# A nanobody against the β-sheet face of Campylobacter Cas2

The surface this nanobody covers is mostly β-strand, a spread of aliphatic side chains with polar and charged residues nearby. It belongs to the CRISPR-associated endonuclease Cas2 from an unclassified Campylobacter.

Target sequence: MSARDFIICYDIADKKRLAKVARYLEKIALRVQCSVFLWINPSGFEFEVIVGALRNLIDEYSDDLRIYRVKDAGVRMGAGLDLREPLVL

Starting nanobody: QVQLQESGGGLVQAGSSLRLACAATGSSSPISVMGWYRQAPGKQRGMVAIIATGGSTKYADSVKGRFTISRDNAKNTVYLQMNSLKPEDTATYYCHALDIDSSGPPVPTTQYWGQGTQVTVSS

Backbone model:
Amino acid sequence: MSARDFIICYDIADKKRLAKVARYLEKIALRVQCSVFLWINPSGFEFEVIVGALRNLIDEYSDDLRIYRVKDAGVRMGAGLDLREPLVL
Amino acid sequence: QVQLQESGGGLVQAGSSLRLACAATGSSSPISVMGWYRQAPGKQRGMVAIIATGGSTKYADSVKGRFTISRDNAKNTVYLQMNSLKPEDTATYYCHALDIDSSGPPVPTTQYWGQGTQVTVSS
């Protein structure tokens, strides 16, 4: 299972659009804070569909919506290490 | 800094219940997202359930209706109530904590993992 998780942050100028964006994101992701959601491991198809939907919900001139990838912990390779174990940095 | 300590795993019969707990130490404030991932031999680690400080939750489809995640923000502790356990739930369960600093761009994150606790469900 790929560990491609994302953080969605936004600042939406209009209250009605804000409510629509929030309701949409609550269906697909975990609300972390007021305008911050954690999006767990979407498929490539899901990513494209959801990004397209978000574009249609926001106003490109007034709104700011950003999607950040949660950074991987990395892969440690060496004798005797099991890559299935978590990496503690 | 942050250290995660899991407890509550064990060997049980199918249909039984278990309750996992994970306490986070080394943080003075609630961690943004805490939860549980699991990994069976030969499989990749997968999300089981996660919960944010405000109480929002998300579950893997395979555990919906059977598992319940909760947290105590004052103790920085997350719990997983696992009911109606199946042999397919057999795995090492890892506590995960994700701290998200959303005060402005960039949005830095820090991840922490526990050492894991074994859950074995016999038929």

The structures are computed, as is every verdict on whether binding rises, falls or holds; nothing is measured. Numbering is sequential along each chain and follows no antibody scheme.

In the starting model, the binder's Val33, Met47, Ile50, Leu98 and Ile100 cover a hydrophobic patch formed by the target's Ile7, Leu30, Val32, Leu38 and Ile40. CDR3 also reaches target Cys9, Gln33, Tyr68, Val70 and Lys71. Each trial alters the best design so far, the incumbent, and is compared with it.

## 1. V33P

Val33, in the binder's CDR1, rests against target Leu30, Val32 and Leu38. The V33P replacement is predicted to reduce affinity sharply, and the starting design stays.

The variant cannot be placed reliably on the target. Proline is about the size of valine, but it removes a backbone NH and restricts the chain, which probably distorts this part of the binding surface.

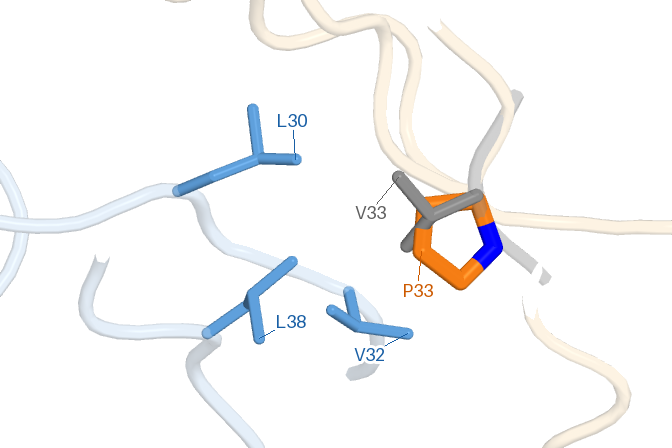
V33P on the earlier pose, with the old side chain gray, the new one orange, and target Leu30, Val32 and Leu38 blue. Here and below, any dashes link polar atoms that lie close in one sampled model; some don't hold up in repeat predictions, and the text doesn't count them.

## 2. I100A/V107L

Both replacements fall in CDR3, where Ile100 lies against target Ile7 and Val32, and Val107 against target Cys9 and Tyr68. The I100A/V107L variant shows much poorer computed binding and is dropped.

No dependable binding mode emerges. Alanine may leave a cavity and leucine may crowd a site that fits valine, but their effects cannot be separated.

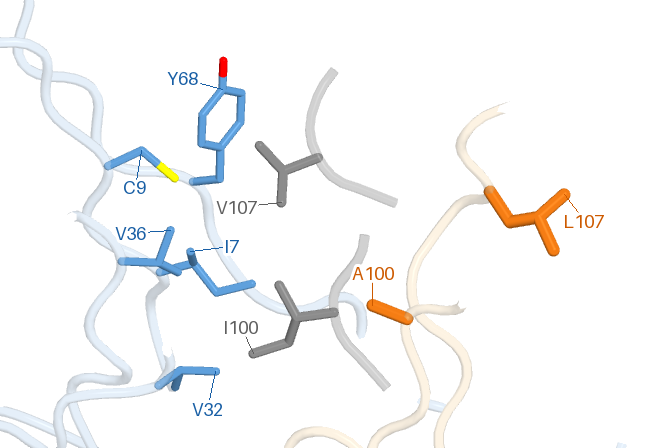
I100A/V107L on the earlier pose, with target Ile7, Cys9, Val32, Val36 and Tyr68.

## 3. I100K

Here binder Ile100 changes alone, putting lysine opposite target Ile7 and Val32. Checked in silico, I100K looks like a major downgrade and is not kept.

The model finds no convincing complex. A charged amine would have to shed water to sit among these hydrocarbons, so the site probably needs a substantial nonpolar side chain.

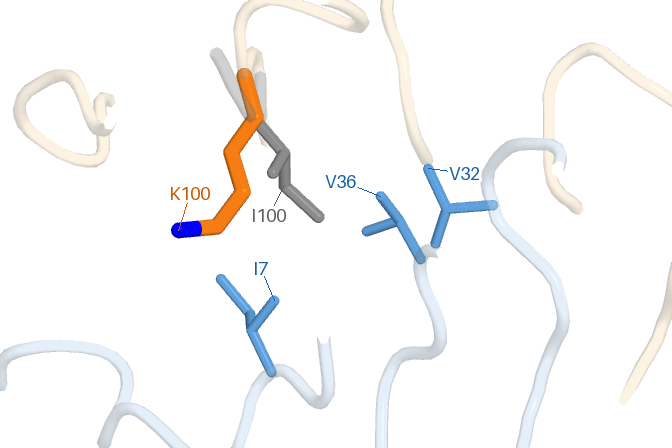
I100K on the earlier pose, beside target Ile7, Val32 and Val36.

## 4. Q111R

Gln111, late in CDR3, leans on target Val70 and hydrogen-bonds to the backbone of target Lys71. Within the binder, the Q111R change increases predicted affinity, and this variant becomes the incumbent.

Arg111 forms a salt bridge with target Asp5, while binder Thr109 picks up a hydrogen bond to the Lys71 backbone. The likely benefit is that a long, positive side chain pairs with a carboxylate that glutamine left unused.

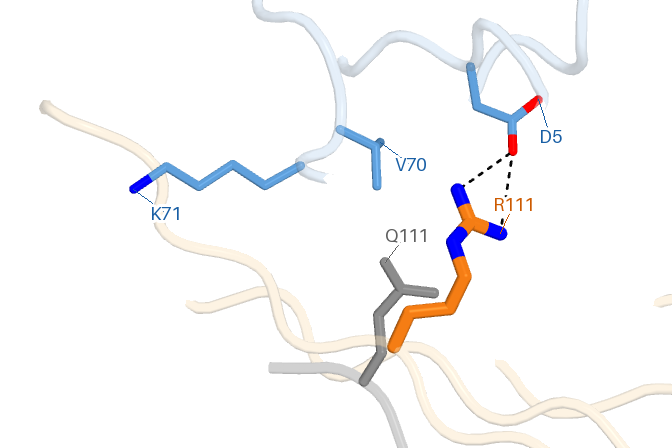
Q111R with target Asp5, Val70 and Lys71.

## 5. P105E

Pro105 in CDR3 only grazes target Tyr68. The P105E mutant is classed by computation as strongly affinity-reducing, so the Q111R design stands.

Its placement on the target is uncertain, and losing so light a contact hardly explains that. The proline may hold the loop in shape, or the new charge may be unwelcome.

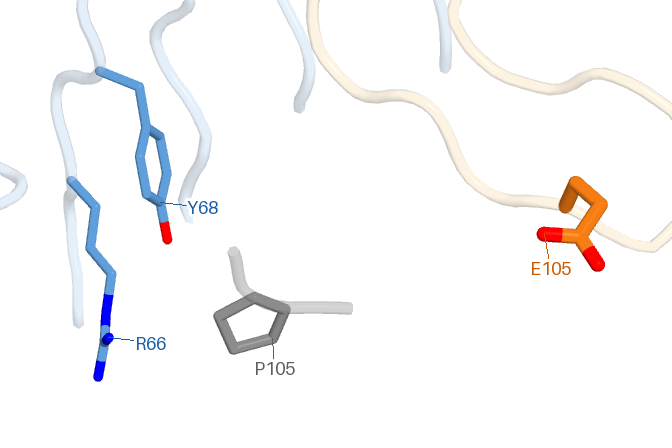
P105E on the earlier pose, near target Arg66 and Tyr68.

## 6. A52F/P105I

Ala52 in CDR2 brushes target Leu30, Arg31 and Val32, and binder Pro105 just reaches target Tyr68. When A52F/P105I is introduced, the modelled complex is far weaker, and the pair is discarded.

There is no trustworthy structure to inspect. Phenylalanine could be too large for the space at position 52, and isoleucine lacks proline's backbone constraint; either might be enough.

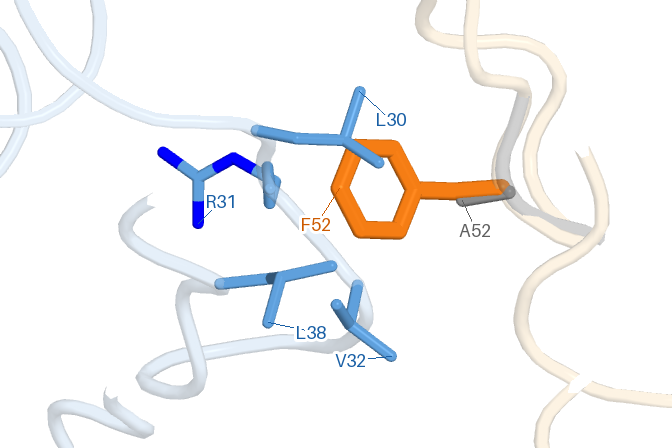
A52F on the earlier pose, with target Leu30, Arg31, Val32 and Leu38.

## 7. V33W/L98F

Aromatic rings replace binder Val33, which meets target Leu30, Val32 and Leu38, and CDR3's Leu98, which meets target Leu38 and Val70. The V33W/L98F replacement reduces predicted affinity, leaving the incumbent in place.

The nanobody docks differently, with Trp33 on target Phe45 and Phe98 on target Phe45 and Glu46. Both original side chains converge on Leu38, so the rings plausibly overfill that space and favor another arrangement.

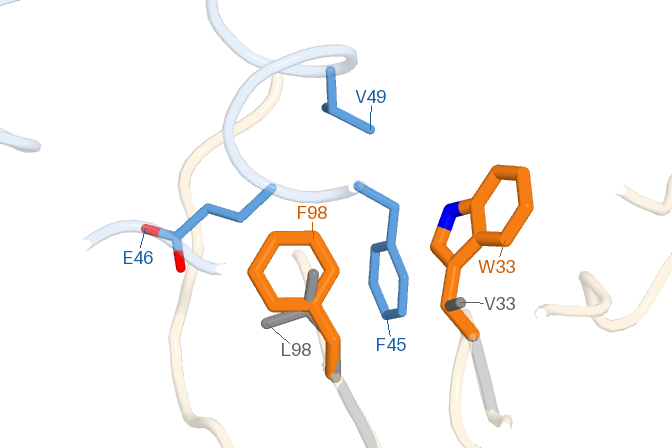
V33W/L98F with the old binder laid onto the new pose, near target Phe45, Glu46 and Val49.

## 8. T109L

Thr109 in CDR3 hydrogen-bonds to the backbone of target Lys71. The T109L variant shows greatly reduced binding in the prediction and is set aside.

No well-defined complex results. Leucine is bulkier than threonine and has neither its hydroxyl nor its β-branch, so both polar bonding and local fit may suffer.

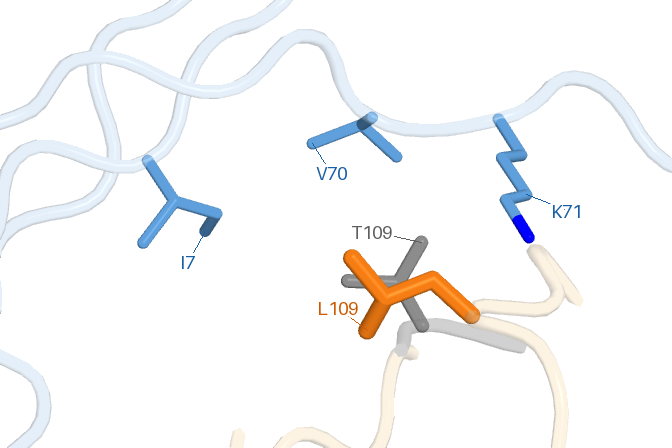
T109L on the earlier pose, with target Ile7, Val70 and Lys71.

## 9. P108D

Pro108 in CDR3 has no consistent contact with the target. Checked in silico, P108D looks like an upgrade, and it joins Q111R in the incumbent.

Asp108 itself only skims target Lys71. Elsewhere, framework Tyr37 gains a hydrogen bond to target Asp5, framework Met47 regains its contact with target Ile40, and binder Pro106 settles on target Tyr68. Binder Ser102 loses its packing against target Val36. Attraction to the lysine may help, but these scattered changes suggest that the binder also seats itself a little differently.

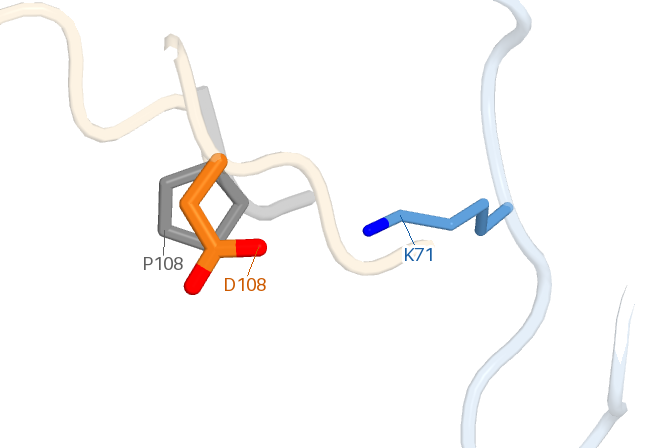
P108D beside target Lys71.

## 10. P105S

In the new incumbent, binder Pro105 makes no persistent target contact. The P105S mutant is classed as strongly affinity-reducing in the model and goes no further.

The binding orientation is unresolved. Serine is small and neutral, so charge or bulk cannot be the common cause of the losses at this position. The simplest inference is that CDR3 depends on this proline for its shape.

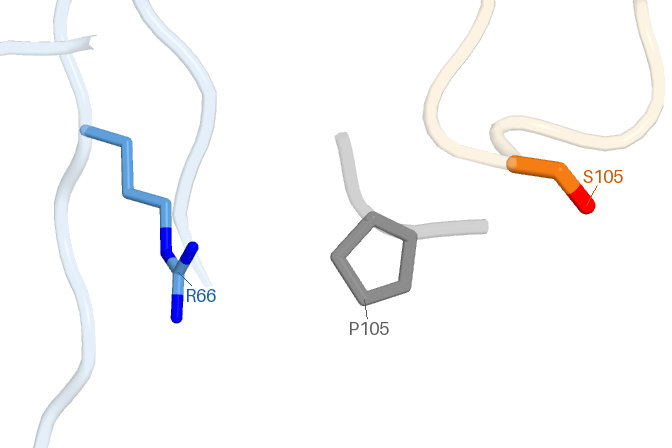
P105S on the earlier pose, near target Arg66.

## 11. R111L

Binder Arg111 now lies against target Asp5 and Val70, forms salt bridges with Asp5 and Asp72, and pairs its backbone with those of target Lys71 and Ala73. The R111L change decreases the binder's expected affinity, so arginine stays.

Leu111 merely rests against target Asp72. The binder also loses hydrogen bonds from the Val107 backbone to target Tyr68 and from Trp113 to target Asp72. A hydrocarbon cannot complement these acids, and without the charge pairing the neighboring chain appears to loosen.

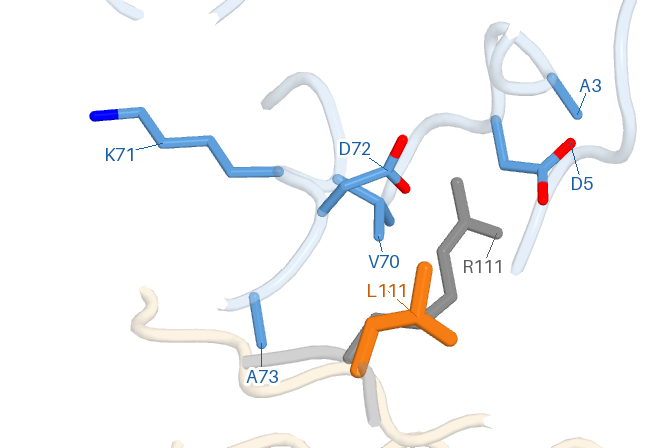
R111L with target Ala3, Asp5, Val70, Lys71, Asp72 and Ala73.

## 12. L98P

Leu98, near the start of CDR3, sits against target Leu38 and Val70. With L98P introduced, the complex is predicted to be much weaker, and leucine is retained.

The variant finds no clear seat. Proline has less nonpolar reach and may also disrupt the backbone at the base of the loop.

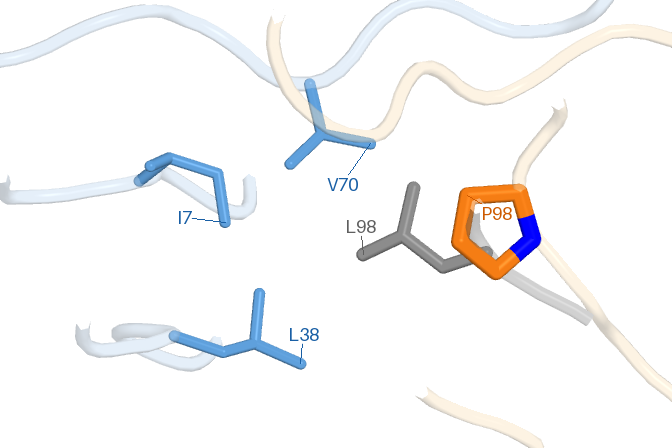
L98P on the earlier pose, with target Ile7, Leu38 and Val70.

## 13. A52V/K58W

Both CDR2 residues make only glancing contacts, Ala52 with target Leu30, Arg31 and Val32, and Lys58 with target Ile28, Leu30 and Ile40. The A52V/K58W replacement cuts computed affinity severely and is rejected.

No reliable arrangement is found. As in trial 6, enlarging Ala52 accompanies a large loss, which suggests limited room, but each time another replacement could be responsible.

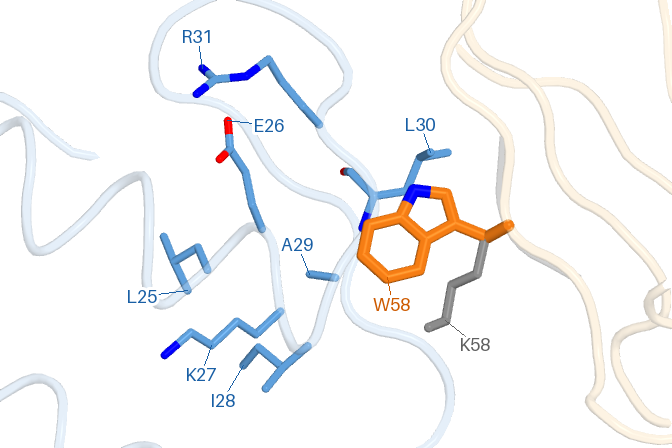
K58W on the earlier pose, beside the target segment from Leu25 to Arg31.

## 14. V33W

Tryptophan now goes in alone at binder Val33, which contacts target Val32 and Leu38 in the incumbent. The V33W variant shows far weaker predicted binding, and valine remains.

The model cannot settle on a complex. Taken with V33P, this suggests that the site needs a compact hydrophobic side chain on an ordinary backbone.

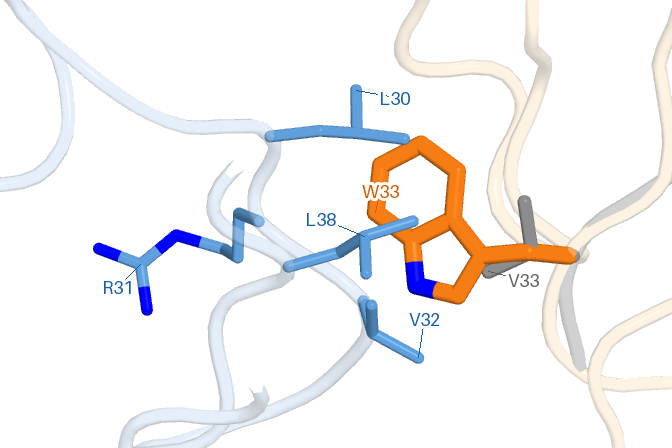
V33W on the earlier pose, with target Leu30, Arg31, Val32 and Leu38.

## 15. V107N

Binder Val107 nestles against target Cys9 and Tyr68, and its backbone hydrogen-bonds to that tyrosine. Checked in silico, V107N looks like a downgrade, and the incumbent holds.

The nanobody shifts to another pose, in which Asn107 makes a backbone-to-backbone hydrogen bond with target Ala73. A polar amide is presumably a poor substitute for valine's methyl groups against a cysteine and an aromatic ring.

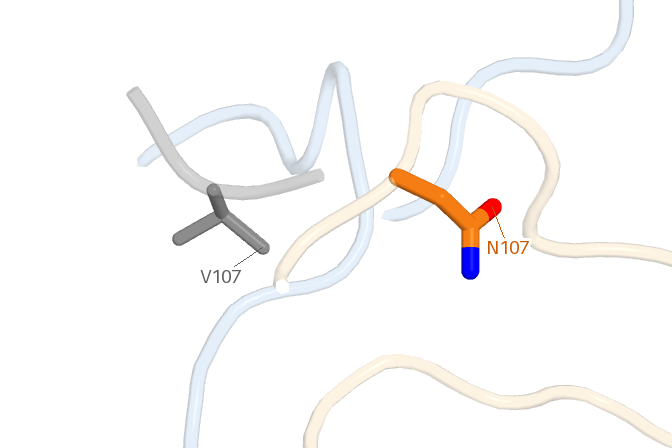
V107N with the old binder laid onto the new pose and no target residue close enough to draw.

## 16. S32G/T109S

Ser32 in CDR1 lightly touches target Val32, while binder Thr109 now leans on target Ile7. Together, the S32G/T109S changes greatly decrease modelled affinity, and neither is kept.

The complex is too uncertain to yield contacts. Serine keeps threonine's hydroxyl but loses a methyl group that may meet Ile7, and glycine could loosen CDR1. The trial does not distinguish these explanations.

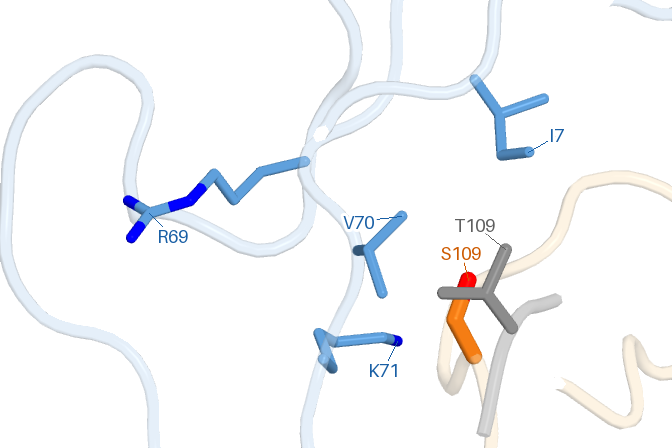
T109S on the earlier pose, with target Ile7, Arg69, Val70 and Lys71.

## 17. S102T/P106Y

In CDR3, Ser102 hydrogen-bonds to target Gln33, and Pro106 rests on target Tyr68. The S102T/P106Y mutant is predicted to be affinity-enhancing and becomes the incumbent.

Thr102 keeps the bond to Gln33 and Tyr106 keeps the packing against Tyr68, although binder Thr109 comes away from target Ile7. Tyrosine may offer a broader contact surface, and threonine may steady the loop while preserving a hydroxyl. Neither can be credited alone.

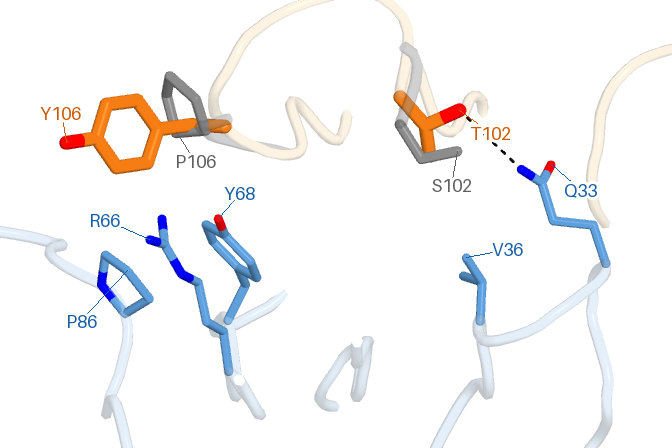
S102T/P106Y with target Gln33, Val36, Arg66, Tyr68 and Pro86.

## 18. S28I

Ser28 in the binder's CDR1 has no lasting contact with the target. When S28I is introduced, the computed complex is about as tight as before, and the incumbent is unchanged.

The isoleucine finds no steady partner either, which probably explains the indifference. Binder Arg111 loses a hydrogen bond to the backbone of target Ala3 at no evident cost.

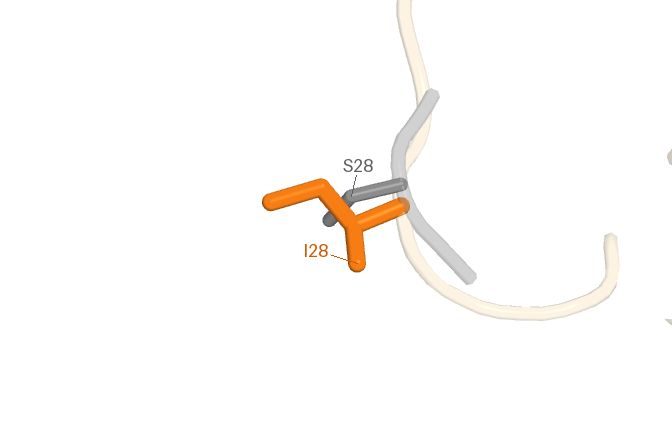
S28I, with no target residue near enough to draw.

## The resulting design

The best design is that of trial 17, carrying S102T/P106Y/P108D/Q111R. It is predicted to bind far better than the starting nanobody, though its interface is modelled with only moderate confidence.

Final nanobody: QVQLQESGGGLVQAGSSLRLACAATGSSSPISVMGWYRQAPGKQRGMVAIIATGGSTKYADSVKGRFTISRDNAKNTVYLQMNSLKPEDTATYYCHALDIDTSGPYVDTTRYWGQGTQVTVSS

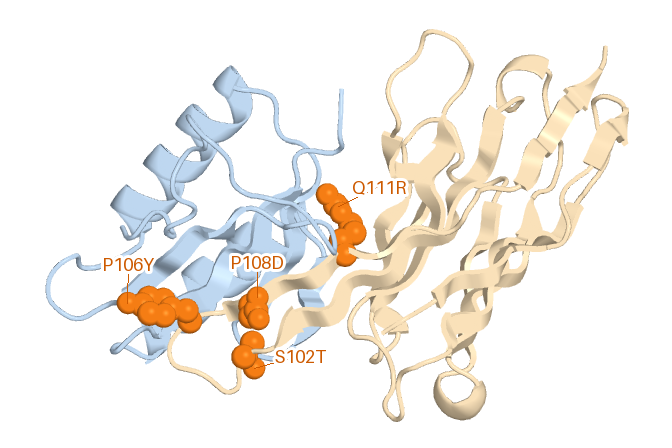
The whole final complex, with the target pale blue, the binder pale orange, and side chains that differ from the start as orange spheres.

## What this target wants from a binder

Over the hydrophobic strands, the predictions favor aliphatic side chains of modest size: binder Val33 on target Val32 and Leu38, Leu98 on target Leu38 and Val70, Ile100 on target Ile7 and Val32, and Val107 on target Cys9 and Tyr68. Binder Met47 and Ile50 extend this cover to target Ile40, though neither is varied here.

Around that core, they favor arginine at binder position 111 to pair with target Asp5 and Asp72, and aspartate at 108 and threonine at 109 near target Lys71. They also favor, as a pair, binder Thr102 hydrogen-bonding to target Gln33 and binder Tyr106 against target Tyr68.

They disfavor tryptophan at binder position 33, proline at 33 or 98, lysine at 100, asparagine at 107, and leucine at 109 or 111. Added bulk in CDR2 is suspect, although it is tested only in combinations. They also favor keeping binder Pro105, which hardly meets the target but probably shapes the loop that carries most of the interface.